# Editing a nanobody against a PadR family regulator

The starting design was a 125-residue nanobody (VHH) seated on a mostly helical patch of its target, a PadR family transcriptional regulator from Flavobacteriia. All structures and outcomes here were computed predictions, and none was verified by measurement.

Target sequence: MDLKENEKKELDKLKIGQLVRSMMTIILERDLISEIEIQNLLKKDYSKFNFNVIFPILKKVDKKIPLKDNLLINGNPRYYAKPIENRKTEYLLTNEWKEYNREDFMNWLKRKVSDL

Starting design: EVQLVESGGRLVRTGGSLRLSCAASGYTSSNYVVGWFRQAPGKEREVVAAIKSSNGITWYADSVKGRFTISRDNAKNTVYLQMNSLKPEDTAVYYCARKPWERDGNFPPGSFDYWGQGTQVTVSS

The two are predicted to dock like this:
Amino acid sequence: MDLKENEKKELDKLKIGQLVRSMMTIILERDLISEIEIQNLLKKDYSKFNFNVIFPILKKVDKKIPLKDNLLINGNPRYYAKPIENRKTEYLLTNEWKEYNREDFMNWLKRKVSDL
Amino acid sequence: EVQLVESGGRLVRTGGSLRLSCAASGYTSSNYVVGWFRQAPGKEREVVAAIKSSNGITWYADSVKGRFTISRDNAKNTVYLQMNSLKPEDTAVYYCARKPWERDGNFPPGSFDYWGQGTQVTVSS
């Protein structure tokens, strides 16, 4: 994904949580990353190494249980409540964002442009 | 230019332990990833562990999780691989390698710019 200069200025104004939610919504809904990369984002070890978060960046919605329960890890909400659709699958996005995660997220975003 | 030198490979018995070292020279403290790879005869190189220079976060292949530990001594510019509970299938030449942090979120060998010469680890029954 190639960002124009005015888009970069708007992104710099967002808090990290708003930035990640906005960008991941665009990326998933517009199918801008590969299925392989989506599978990577489901993995705890990949997410920890690349983003410095504890839990996977993405989680598939399990339609067999209530959505509110999908948000929980060990009884604590670790995912934003609004699912994001990619193709025919709904995903939840981690809510673990702190400003110290910003550099790692931006580096991952830049790699997605060079991979495309 | 970065030069990497592995050491510590030797023959050990099944269940034994071994620590490998990867000494680096000529590099800066910029963001990079150090990976340990291994290659058994007739097989492709595979990543076993990685560490991010900036914050020390680690990654492990499933085959070595809980048995291997990667660590870094910044004062010595050295990365270690502590290998415990060794199995015959861990027998391989072990390589350390280094890449820029920005170049790939995974560890394909082709994403690494600098490689050591390798150190042989042999695990006997």

Numbering ran sequentially along each chain, without an antibody scheme. The binder's Val33 (CDR1), Ala50, Lys52, Ile57 and Trp59 (CDR2), and Trp101 and Phe107 (CDR3) surrounded target Phe49. Salt bridges joined binder Lys52 to target Asp104 and framework Lys65 to target Asp45. Each mutant was made from the running best, initially this design.

## 1. Position 106

Here glycine in place of Asn106 sharply lowered predicted binding. The CDR3 asparagine had rested against target Tyr46, and the mutant had no reliable placement. Losing that contact or loosening the loop may have been responsible.

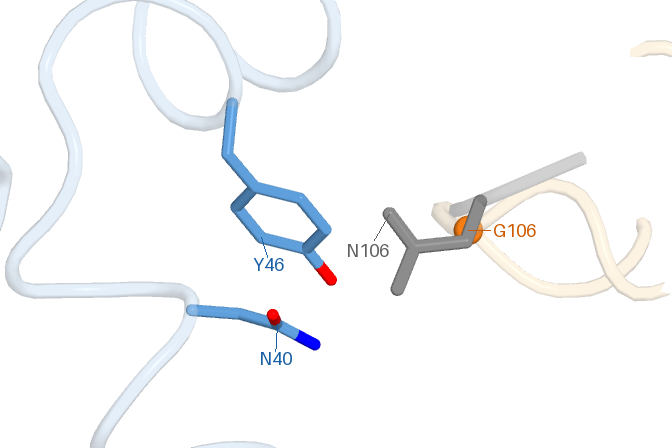
Glycine in place of Asn106 near target Asn40 and Tyr46, with the old residue gray, the new orange and the target's blue. Dashes in these pictures mark polar contacts in a single prediction; a bond that most other predictions lack is treated as absent in the text.

## 2. Position 102

With serine in place of Glu102, the modelled interaction was severely undermined. This CDR3 glutamate had only grazed target Arg111, yet the binding mode became uncertain without it. Attraction between their opposite charges may have mattered.

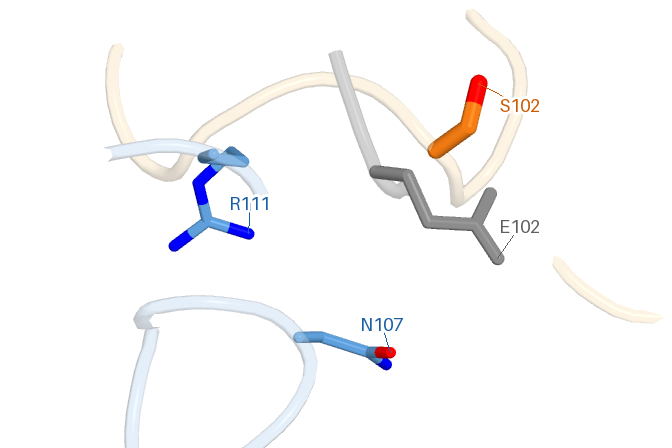
Serine in place of Glu102, overlaid on the earlier pose beside target Asn107 and Arg111.

## 3. Position 104

Tryptophan in place of the binder's Asp104 was predicted to leave it far less able to bind. The aspartate had lightly touched target Arg111, and the mutant found no convincing pose. A bulky, neutral ring probably suited this basic neighbour less than a small acid did.

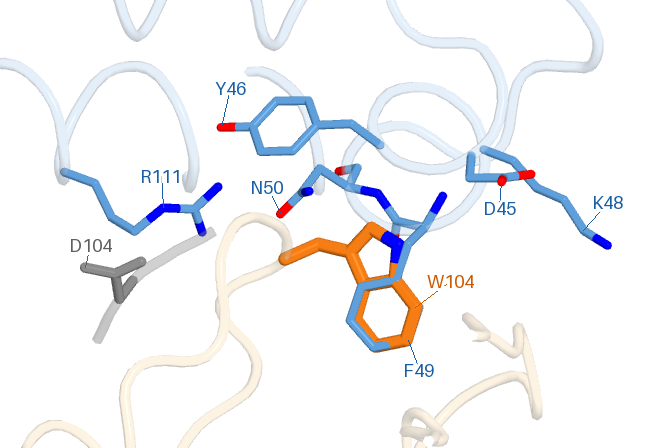
Tryptophan in place of binder Asp104, overlaid on the earlier pose with target Tyr46, Phe49, Asn50 and Arg111.

## 4. Position 106

In this model, tyrosine in place of Asn106 appeared to leave the binder much worse at binding. Although a ring could in principle stack on target Tyr46, the asparagine's partner, no dependable complex emerged.

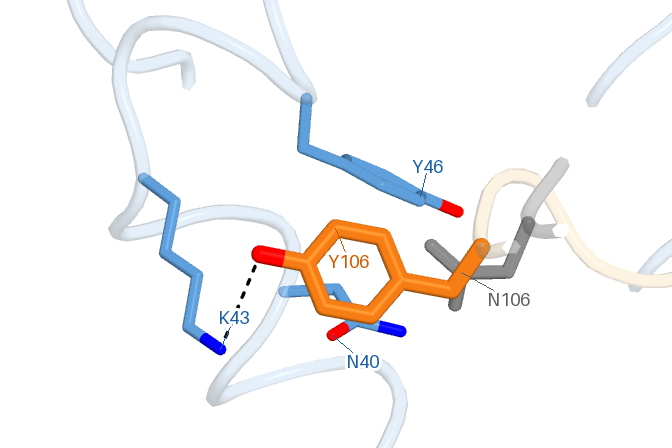
Tyrosine in place of Asn106, near target Asn40, Lys43 and Tyr46.

## 5. Position 51

Against the running best, leucine in place of Ile51 was predicted to leave binding about unchanged. Both of these similarly sized hydrophobic side chains merely brushed target Phe49 from CDR2. The edit was not kept.

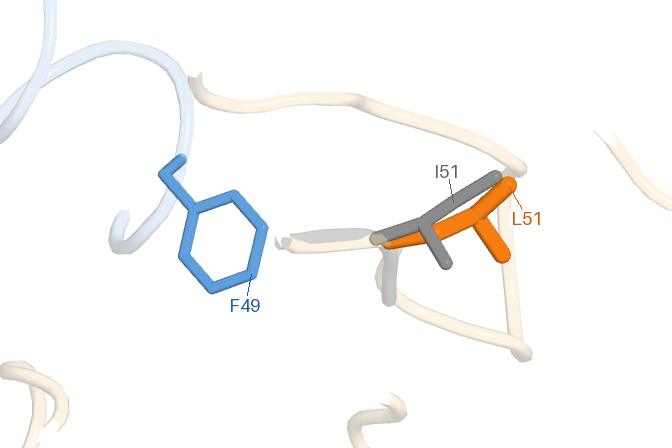
Leucine in place of Ile51, beside target Phe49.

## 6. Position 106

Phenylalanine in place of Asn106 had a strongly unfavorable computed effect on binding. Packing against target Tyr46 gave way to an uncertain pose. Since glycine and both aromatics fared badly, asparagine's modest size and polar amide seemed to suit this spot.

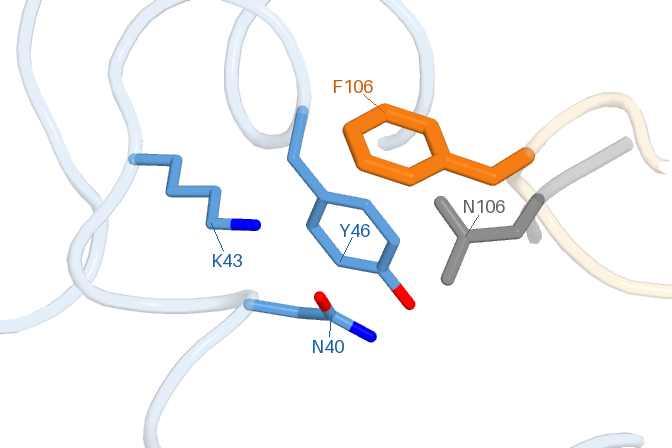
Phenylalanine in place of Asn106, near target Asn40, Lys43 and Tyr46.

## 7. Positions 31, 59 and 101

Here tyrosine in place of Asn31, isoleucine in place of Trp59 and tyrosine in place of Trp101 greatly lowered predicted binding. Asn31 had skimmed target Glu103, Trp59 had covered target Asp45 and Phe49, and Trp101 had met target Phe49 and Asn50. The mutant could not be placed reliably. Shrinking two large rings was a plausible cause, though no edit was isolated.

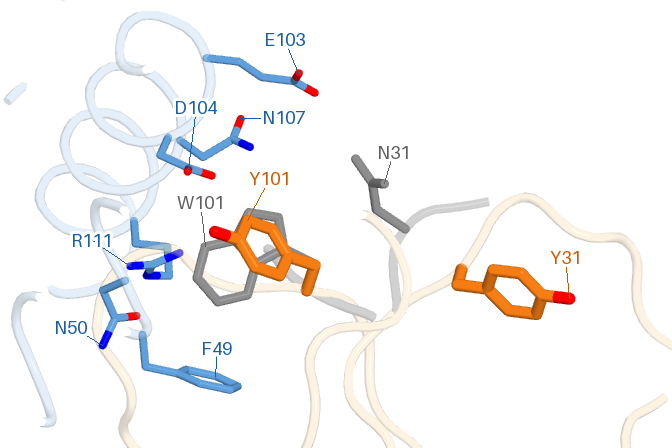
Tyrosines in place of Trp101 and Asn31, overlaid on the earlier pose with target Phe49, Asn50 and Glu103.

## 8. Positions 102, 104 and 106

With serines in place of the binder's Glu102, Asp104 and Asn106, the modelled interaction was badly undermined. The acids had lain near target Arg111 and the asparagine against target Tyr46. No clear pose remained, as had happened with the Glu102 edit alone.

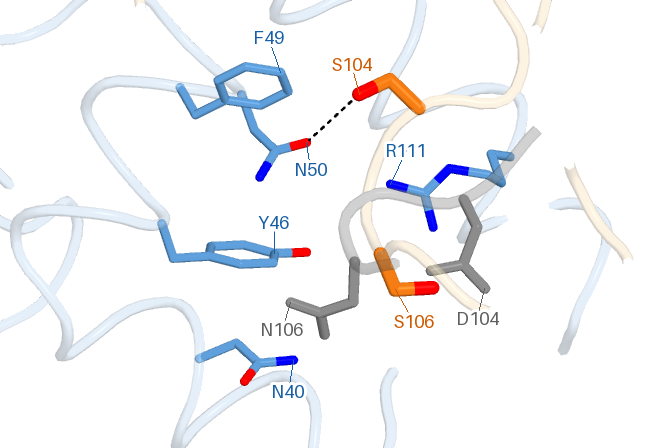
Serines in place of binder Asp104 and Asn106, near target Tyr46, Phe49, Asn50 and Arg111.

## 9. Positions 55 and 102

Serines in place of Asn55 and Glu102 were expected to leave the binder much less able to bind. Asn55 in CDR2 had made only glancing contact with target Asn52 and Asp104. The mutant's placement was unreliable, which losing the glutamate near target Arg111 could have explained by itself.

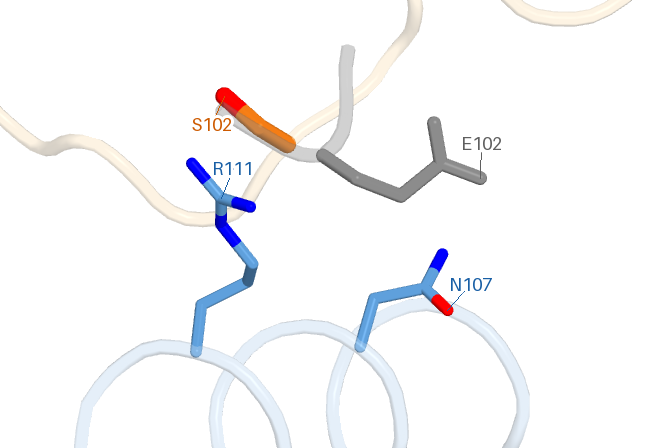
Serine in place of Glu102, near target Asn107 and Arg111.

## 10. Positions 52 and 57

In this model, arginine in place of Lys52 and methionine in place of Ile57 appeared to leave the binder better at binding. Arginine preserved lysine's packing and backbone hydrogen bond with target Phe49, and its salt bridge with target Asp104. Methionine, like isoleucine, lay against target Lys48, Phe49 and Asn52. Elsewhere, binder Asn106 gained a hydrogen bond to target Asn40. The contacts did not reveal which edit helped, and both entered the running best.

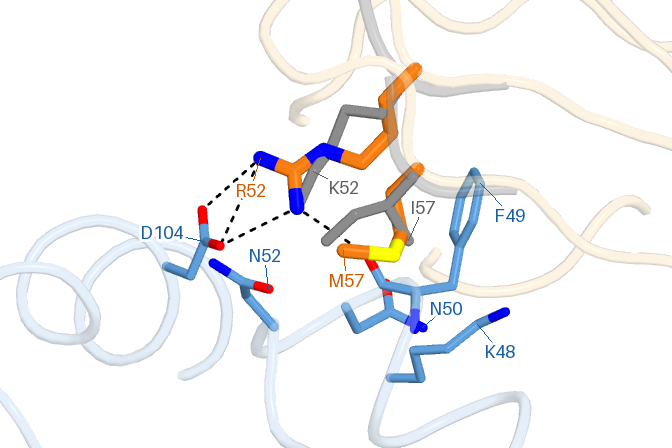
Arginine in place of Lys52 and methionine in place of Ile57, with target Lys48, Phe49, Asn52 and Asp104.

## 11. Position 101

Against the running best, lysine in place of Trp101 was predicted to make a far poorer binder. Tryptophan had pressed against target Phe49 and Asn50, with its backbone hydrogen-bonded to target Arg111. The mutant had no trustworthy pose, probably because a slender, charged chain could not replace the broad ring.

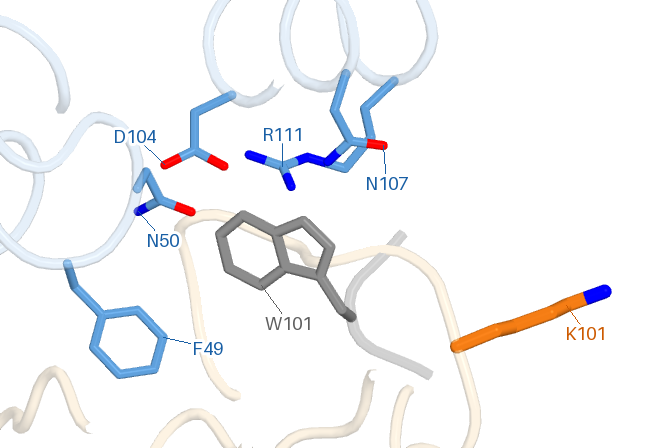
Lysine in place of Trp101, overlaid on the earlier pose with target Phe49, Asn50 and Arg111.

## 12. Positions 54, 57 and 108

Lysine in place of Ser54, isoleucine in place of Met57 and glutamine in place of Pro108 together had a favorable computed effect on binding. Lys54 formed a salt bridge with target Glu103, where serine had lacked a steady partner. Position 57 kept its contacts, and neither residue at 108 engaged the target consistently.

Binder Asp104 gained packing against target Arg111 and Lys112, while the hydrogen bonds from binder Gly105 to target Asn50 and binder Asn106 to target Asn40 disappeared. The new charge pair may have contributed, but was never tested alone. All three edits were carried forward.

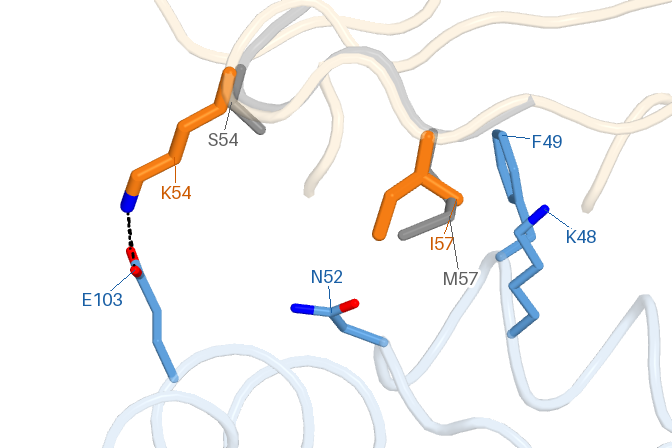
Isoleucine in place of Met57 and lysine in place of Ser54, with target Lys48, Phe49, Asn52 and Glu103.

## 13. Position 112

Here tyrosine in place of Phe112 raised predicted binding. Neither ring made lasting target contact, so the effect was probably indirect, perhaps through the shape of CDR3. Binder Trp101 gained packing and a backbone hydrogen bond with target Arg111, although binder Lys99 also came close to that like charge. This mutant became the running best.

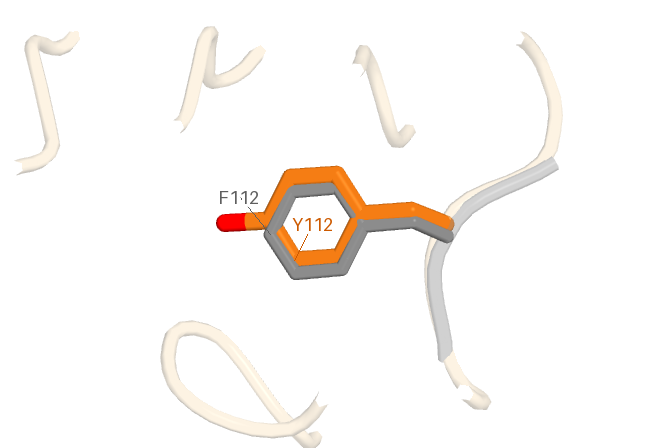
Tyrosine in place of Phe112, with no target residue near enough to draw.

## 14. Position 57

With serine in place of Ile57, the modelled interaction was greatly undermined. Isoleucine had fitted against target Lys48, Phe49 and Asn52, whereas serine scarcely reached the first two. Binder Trp101 also lost its packing with target Arg111. As methionine had preserved the contacts, the site seemed to need hydrophobic bulk.

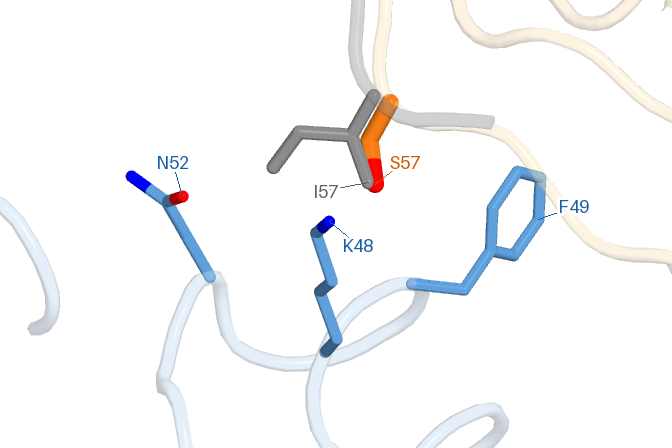
Serine in place of Ile57, near target Lys48, Phe49 and Asn52.

## 15. Position 101

Leucine in place of Trp101 was expected to leave the binder far less able to bind. Tryptophan had spanned target Phe49, Asn50 and Arg111, but leucine only grazed target Asn107 and Arg111. Binder Lys54 lost its salt bridge and binder Phe107 its packing with target Tyr46. Hydrophobicity alone was apparently insufficient.

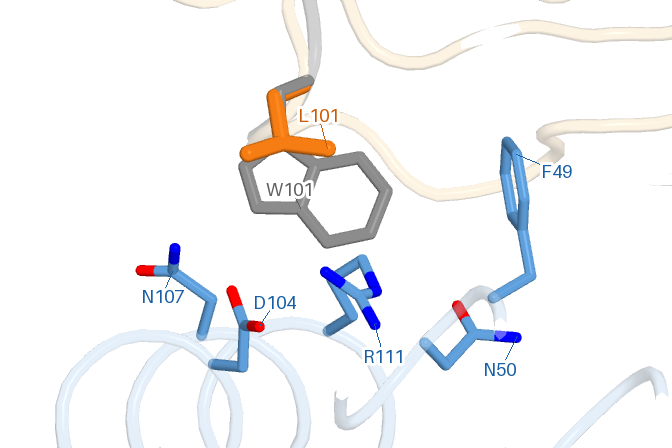
Leucine in place of Trp101, with target Phe49, Asn50, Asn107 and Arg111.

## 16. Position 104

In this model, glutamate in place of the binder's Asp104 appeared to leave it worse at binding. Glutamate retained the packing and salt bridge that aspartate now made with target Lys112, but no longer lay against target Arg111. With charge conserved, the extra methylene probably spoiled the fit.

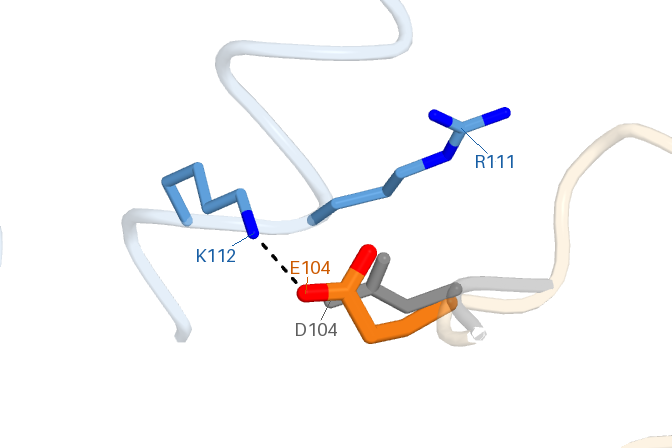
Glutamate in place of binder Asp104, beside target Arg111 and Lys112.

## 17. Positions 54, 57 and 104

Against the running best, arginine in place of Lys54, alanine in place of Ile57 and serine in place of binder Asp104 were predicted to make a much poorer binder. The old residues had supplied salt bridges to target Glu103 and Lys112 and packing around target Phe49. The mutant had no reliable pose. Lost bulk at 57 and lost charge at 104 were plausible causes that could not be separated from the edit at 54.

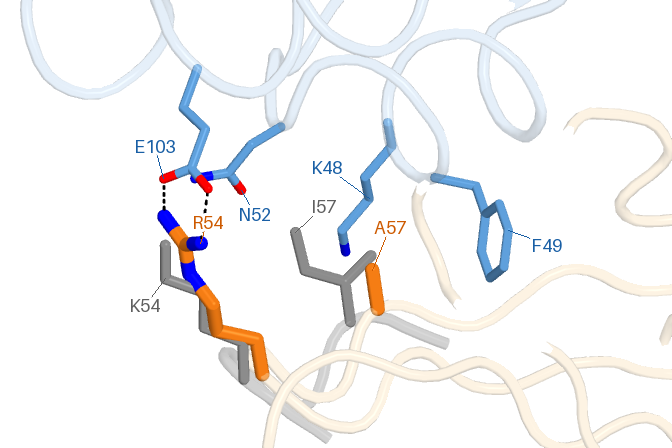
Alanine in place of Ile57 and arginine in place of Lys54, with target Lys48, Phe49, Asn52 and Glu103.

## 18. Positions 101 and 107

Tyrosine in place of Trp101 and arginine in place of Phe107 had a very unfavorable computed effect on binding. Tyrosine hydrogen-bonded to target Asp104 and leaned on target Asn107, abandoning tryptophan's partners. Arginine found no steady contact where phenylalanine had met target Tyr46 and Phe49, and binder Asp104 lost its packing with target Lys112. Together the edits probably left target Phe49 too exposed.

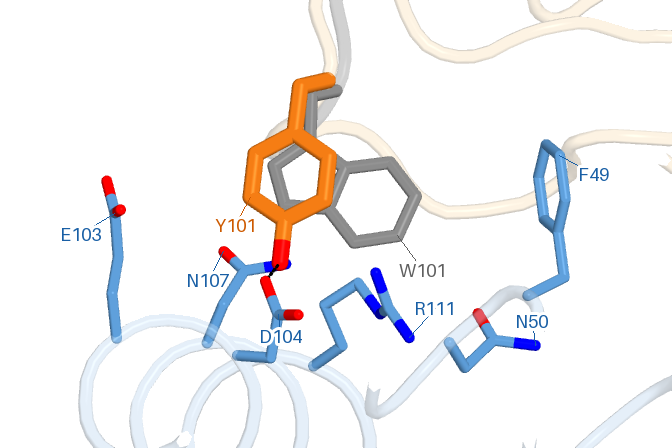
Tyrosine in place of Trp101, with target Phe49, Asn50, Asp104, Asn107 and Arg111.

## The final design and what the target favored

Mutant 13 was the best overall and was predicted to bind far better than the start, with a confidently modelled interface. It carried arginine in place of Lys52, lysine in place of Ser54, glutamine in place of Pro108 and tyrosine in place of Phe112.

Final design: EVQLVESGGRLVRTGGSLRLSCAASGYTSSNYVVGWFRQAPGKEREVVAAIRSKNGITWYADSVKGRFTISRDNAKNTVYLQMNSLKPEDTAVYYCARKPWERDGNFQPGSYDYWGQGTQVTVSS

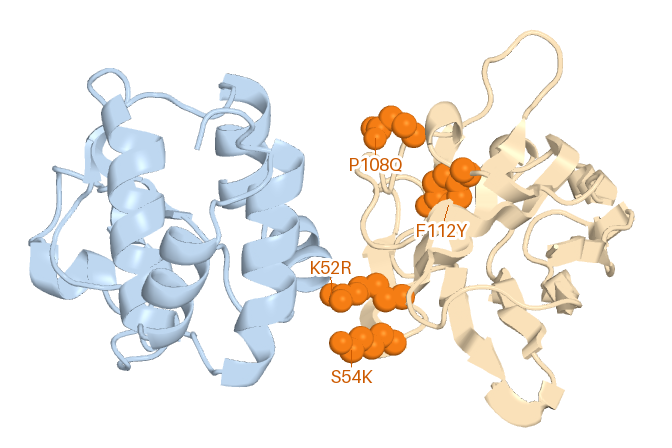
The final complex, with the target pale blue, the binder pale orange and side chains that differ from the start as orange spheres.

The predictions favored a snug, largely hydrophobic enclosure for target Phe49. On the binder, this meant tryptophan at 101, isoleucine or methionine at 57 and a compact, polar asparagine at 106, supported by Val33, Ala50, Trp59 and Phe107. Complementary charges bordered it: binder Arg52, Lys54 and Lys65 paired with target Asp104, Glu103 and Asp45 respectively, while binder Asp104 met target Arg111 and Lys112. The binder's Glu102 and Tyr112 were also favored, despite little or no direct contact.

The changes to avoid in the binder, according to these predictions, were replacing Trp101, shrinking Ile57, removing the acid at 102 or 104, lengthening the one at 104, and putting glycine or an aromatic ring at 106.